The target was a bacterial limonene-1,2-epoxide hydrolase domain-containing protein: MTPLETVNAFIQALENRNVDAAVALVSDNCEYDNVPMGKVFGPEAISTMLKPMIEGCSEVAWPVHREAATGNYVFNERTDKFHMPFGWLEIPVTGVWEVIDGKITLWRDYFDMQTYLKQLPSA

The starting binder was a nanobody (VHH): EVQLVESGGGLVKPGGSLRLSCAASGFDPDLYMMAWFRQAPGKEREFVSAIGINGRTYYVDSVKGRFTISRDNAKNSLYLQMNSLRAEDTAVYYCAAGYFLFLTEDHILYWGQGTLVTVSS

The site comprised a target strand and loop from Asn34 to Val40, a helix bearing Thr48, Met49 and Pro52, and another bearing Met113, Tyr116 and Leu117. The nanobody's CDR2 lay along the strand and loop, while its CDR3 reached both helices. Both chains are numbered sequentially, without an antibody scheme. Every structure and every effect on binding was computed, not measured.

The first variant carried M33I in CDR1, where methionine had touched target Met37 and Met113. Predicted binding was unchanged from the starting design, which remained the baseline. Isoleucine kept only the Met37 contact, suggesting that the reach to Met113 was dispensable.

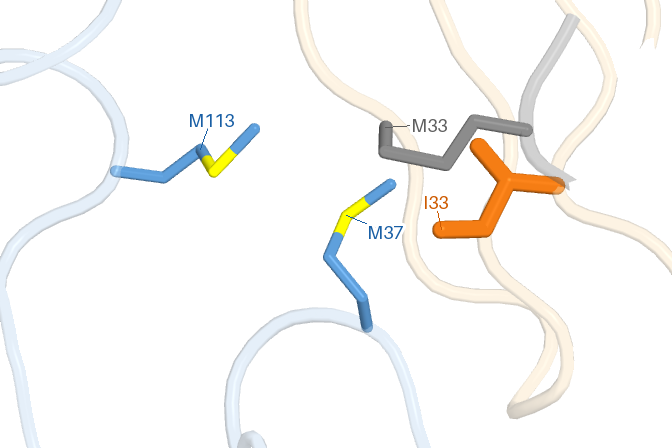
M33I is shown with the old side chain gray, the new one orange, and target Met37 and Met113 blue. The close-ups each come from a single predicted structure, whose polar contacts are dashed; the text counts only contacts that most of the models share.

N54L replaced a CDR2 asparagine that hydrogen-bonded to the backbone of target Val35 and Pro36 and paired its own backbone with that of Met37. Predicted binding was greatly reduced, and the nanobody could not be placed reliably. Leucine is similar in size, but its side chain cannot hydrogen-bond, which probably explained the loss.

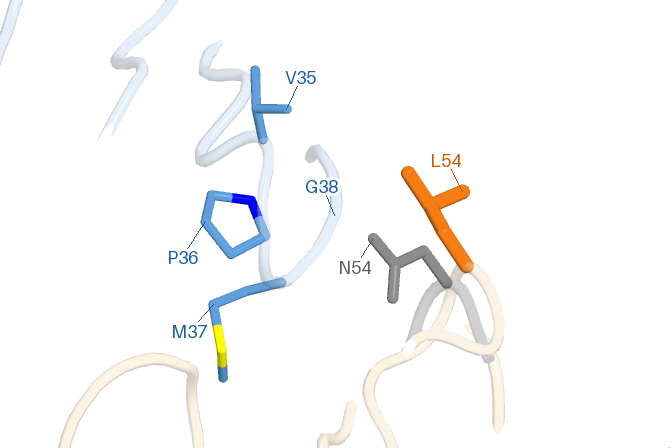
N54L is shown beside target Val35, Pro36, Met37 and Gly38.

Y58L/F102L removed two aromatic rings. Binder Tyr58 had hydrogen-bonded to the target Pro36 backbone and rested against Met113 and Leu117, while binder Phe102 had engaged target Tyr116. The pair was predicted to destabilize the complex severely. No dependable binding mode emerged, and the effects of the two edits could not be separated.

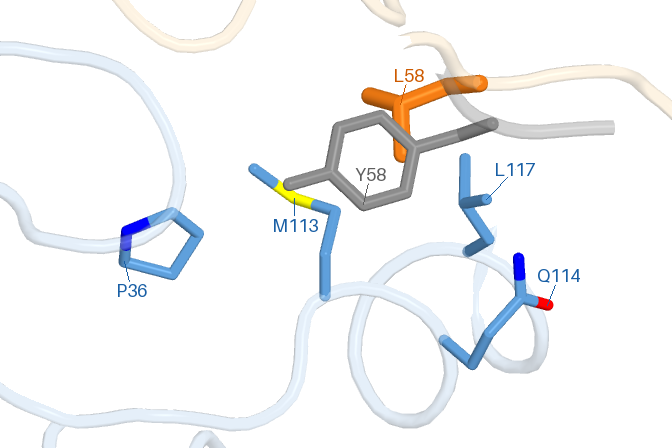
Y58L is shown with target Pro36, Met113, Gln114 and Leu117.

M33W put a bulky ring in place of the methionine touching target Met37 and Met113. This left predicted binding unchanged. Like isoleucine, tryptophan touched only Met37, so the position appeared to accept hydrophobic side chains of quite different sizes.

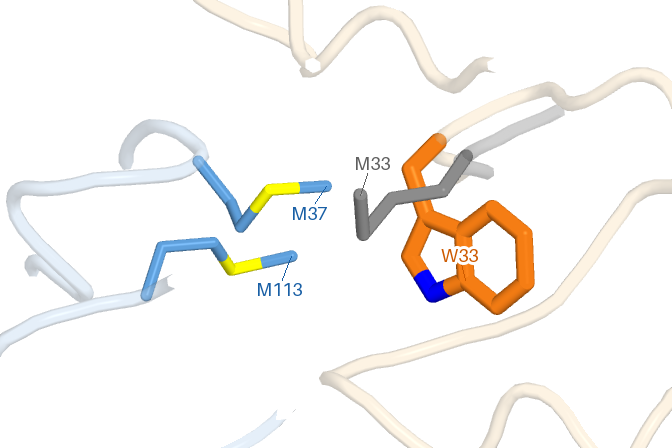
M33W is shown next to target Met37 and Met113.

In F100G/I108M, both edits fell in CDR3, where Phe100 had lain against target Asn34, Met37 and Met49, and binder Ile108 had grazed target Pro52. Predicted binding was unchanged. Glycine kept only faint contacts and methionine made no lasting ones, but the nanobody shifted. New contacts, including binder Leu101 with target Phe111, may have compensated for the missing ring.

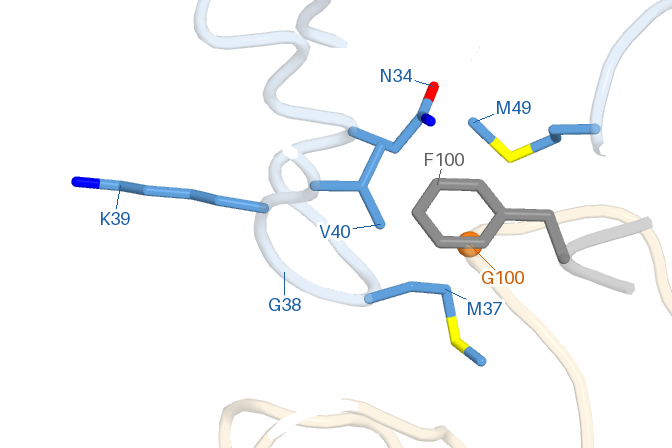
F100G is shown among target Asn34, Met37 to Val40, and Met49.

Y59F took the hydroxyl from a CDR2 tyrosine that only brushed target Gln114. The edit was predicted neither to stabilize nor to destabilize the complex. Phenylalanine made no persistent target contact, consistent with a peripheral position.

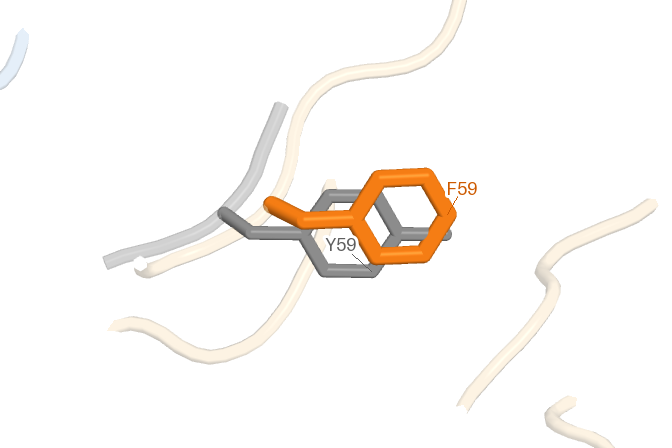
Y59F is shown with no target residue near enough to draw.

L103R introduced a positive charge where a CDR3 leucine had touched target Leu120. A large reduction in predicted binding followed, with no reliable placement of the nanobody. The largely nonpolar surroundings were probably a poor match for arginine.

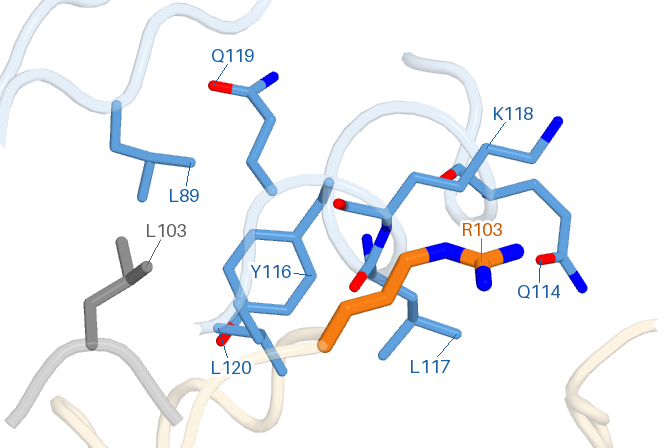
L103R is overlaid on the earlier pose near target Tyr116, Leu117 and Leu120.

I53Y enlarged a CDR2 residue that sat against target Gly38 and shared a backbone hydrogen bond with Met37. The variant was predicted to destabilize the complex strongly, and its orientation was uncertain. A tyrosine ring may have been too bulky to let the two backbones meet.

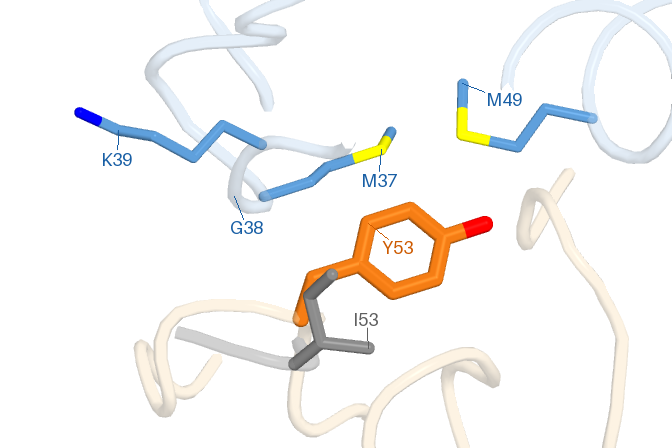
I53Y is overlaid on the earlier pose beside target Met37, Gly38, Lys39 and Met49.

N54D exchanged the amide bonded to the backbone of target Val35 and Pro36 for a carboxylate of nearly the same shape. Predicted binding was sharply reduced, and no convincing complex formed. Charged aspartate, like leucine, lacks a side-chain hydrogen-bond donor, suggesting that the target's backbone carbonyls needed one here.

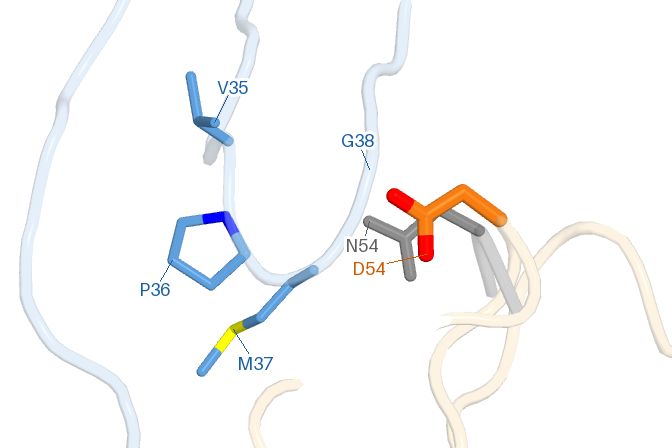
N54D is shown against target Val35 to Gly38.

R56G/L101I altered binder Arg56, which had touched target Pro36, and binder Leu101, which had touched target Met37 and Tyr116. Together the edits greatly reduced predicted binding and left the binding mode unresolved. Either a more flexible CDR2 or branching close to the CDR3 backbone could have been responsible.

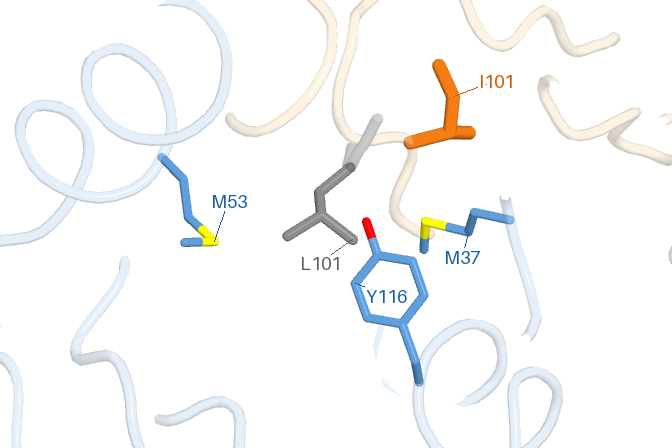
L101I is overlaid on the earlier pose with target Met37, Met53 and Tyr116.

Y99T, still made on the starting design, shortened a CDR3 residue that had leaned on target Thr48 and Pro52. Predicted binding was greatly improved, and this variant became the baseline. Threonine settled against target Met49, while binder Ile53 and Tyr58 gained contacts with target Lys39 and Met37, respectively. Removing the large ring probably allowed CDR3 to sit more snugly against the helix.

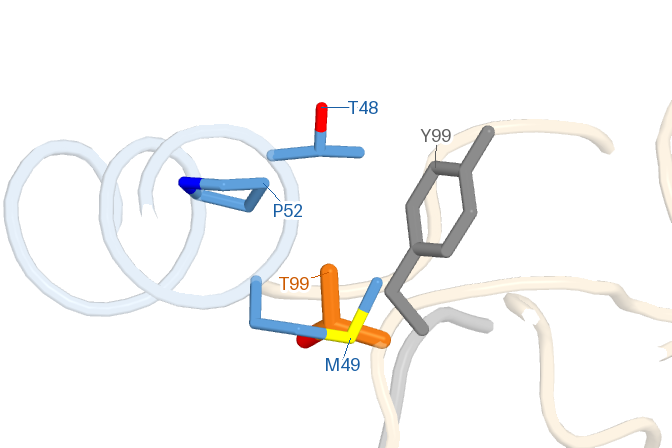
Y99T is shown with target Thr48, Met49 and Pro52.

M33W/Y58F changed the methionine touching target Met37 and the tyrosine hydrogen-bonded to target Pro36. Relative to the new baseline, predicted binding was much reduced. Both new rings contacted the target, but the Pro36 bond from position 58 disappeared, and binder Ile53 lost contact with target Gly38 and Lys39. Because M33W alone had been neutral on the earlier baseline, the missing hydroxyl was the likelier cause, although Y58F was not tested alone.

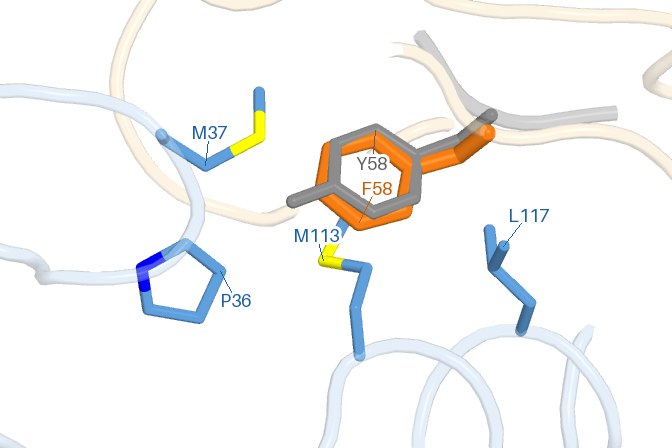
Y58F is shown among target Pro36, Met37, Met113 and Leu117.

H107F replaced a CDR3 histidine that lay against target Gly56 and Met84 in the baseline. Predicted binding was unchanged, and the edit was not kept. Phenylalanine retained both contacts and added target Pro85, suggesting that either ring suited this patch.

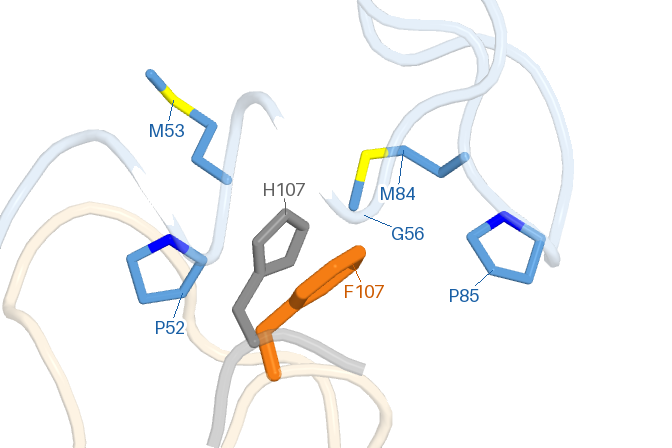
H107F is shown near target Gly56, Met84 and Pro85.

N54M placed a flexible thioether side chain where asparagine bonded to the backbone of target Val35 and Pro36. It was predicted to destabilize the complex markedly, leaving no trustworthy pose. As with leucine and aspartate, the absent side-chain donor was the likely reason.

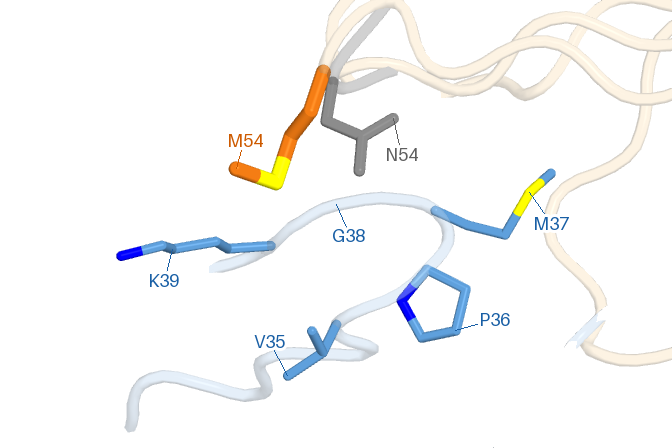
N54M is overlaid on the earlier pose along target Val35 to Lys39.

L101P changed a CDR3 leucine that by then rested on target Met53. Predicted binding was improved, and the edit joined Y99T in the baseline. Proline touched target Phe111, and its backbone accepted a hydrogen bond from target Tyr116. Its ring restricts backbone rotation and may have held the loop in a shape suited to this hydrophobic surface.

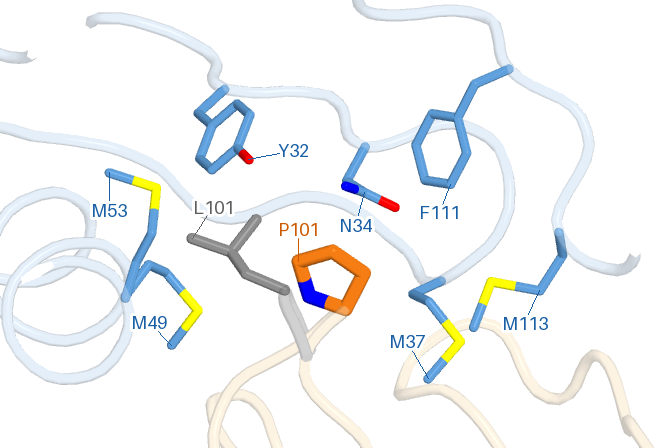
L101P is shown among target residues including Met37, Met53 and Phe111.

R56N/F102L replaced binder Arg56, now only skimming target Val35 and Pro36, and binder Phe102, now against target Met53 and Phe82. The pair was predicted to stabilize the complex, and both edits were carried forward. Asparagine hydrogen-bonded to the target Pro36 backbone, leucine kept the ring's contacts and added target Tyr116, and binder Lys64 gained a hydrogen bond to target Gln114. Added hydrogen bonding or a closer hydrophobic fit could have helped, but neither edit was isolated.

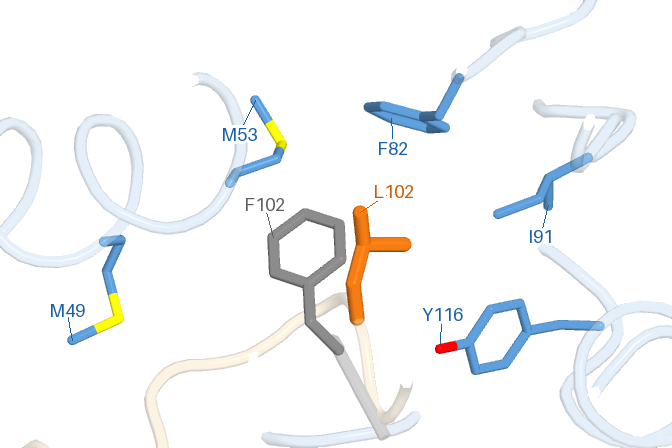
F102L is shown with target Met49, Met53, Phe82, Ile91 and Tyr116.

Y32R/L109I altered a CDR1 tyrosine in light contact with target Thr48 and a CDR3 leucine resting on target Pro52. Predicted binding was greatly reduced. Arginine only grazed target Val40 and Ala45, isoleucine made no stable contact, and binder Thr99 and Leu102 lost their contacts with target Thr48 and Phe82, respectively. The new charge, the lost Pro52 contact, or both may have loosened the fit.

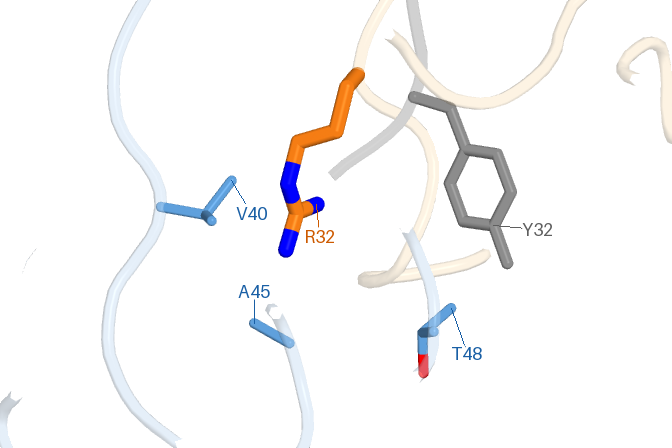
Y32R is shown beside target Val40, Ala45 and Thr48.

The best design overall carried R56N/Y99T/L101P/F102L, with a confidently modelled interface and predicted binding greatly improved over the start: EVQLVESGGGLVKPGGSLRLSCAASGFDPDLYMMAWFRQAPGKEREFVSAIGINGNTYYVDSVKGRFTISRDNAKNSLYLQMNSLRAEDTAVYYCAAGTFPLLTEDHILYWGQGTLVTVSS

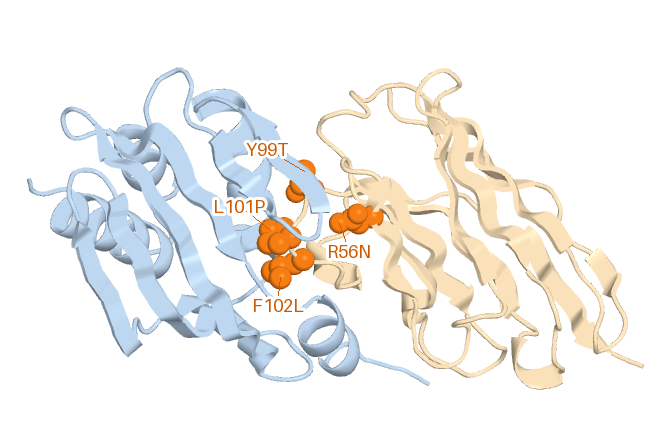
The final complex is shown with the target pale blue, the binder pale orange, and the side chains changed by R56N/Y99T/L101P/F102L as orange spheres.

Overall, the predictions favored a binder that hydrogen-bonded to the target backbone from Val35 to Met37 through CDR2. This meant isoleucine rather than a bulky ring at binder position 53, an asparagine donor at 54 and, probably, a tyrosine hydroxyl at 58, with Asn56 supplying a further bond. In CDR3, they favored a small threonine at 99 against target Met49 and proline at 101. Binder Leu102, Leu103 and Leu109 covered hydrophobic surface around target Phe82, Tyr116 and Pro52, respectively. Binder positions 33, 59 and 107 tolerated hydrophobic substitutions without gain. The changes to avoid were removing the donor at 54, adding bulk at 53 and placing a positive charge at 103, and, on the evidence of paired edits only, replacing Tyr58 or introducing R56G/L101I or Y32R/L109I.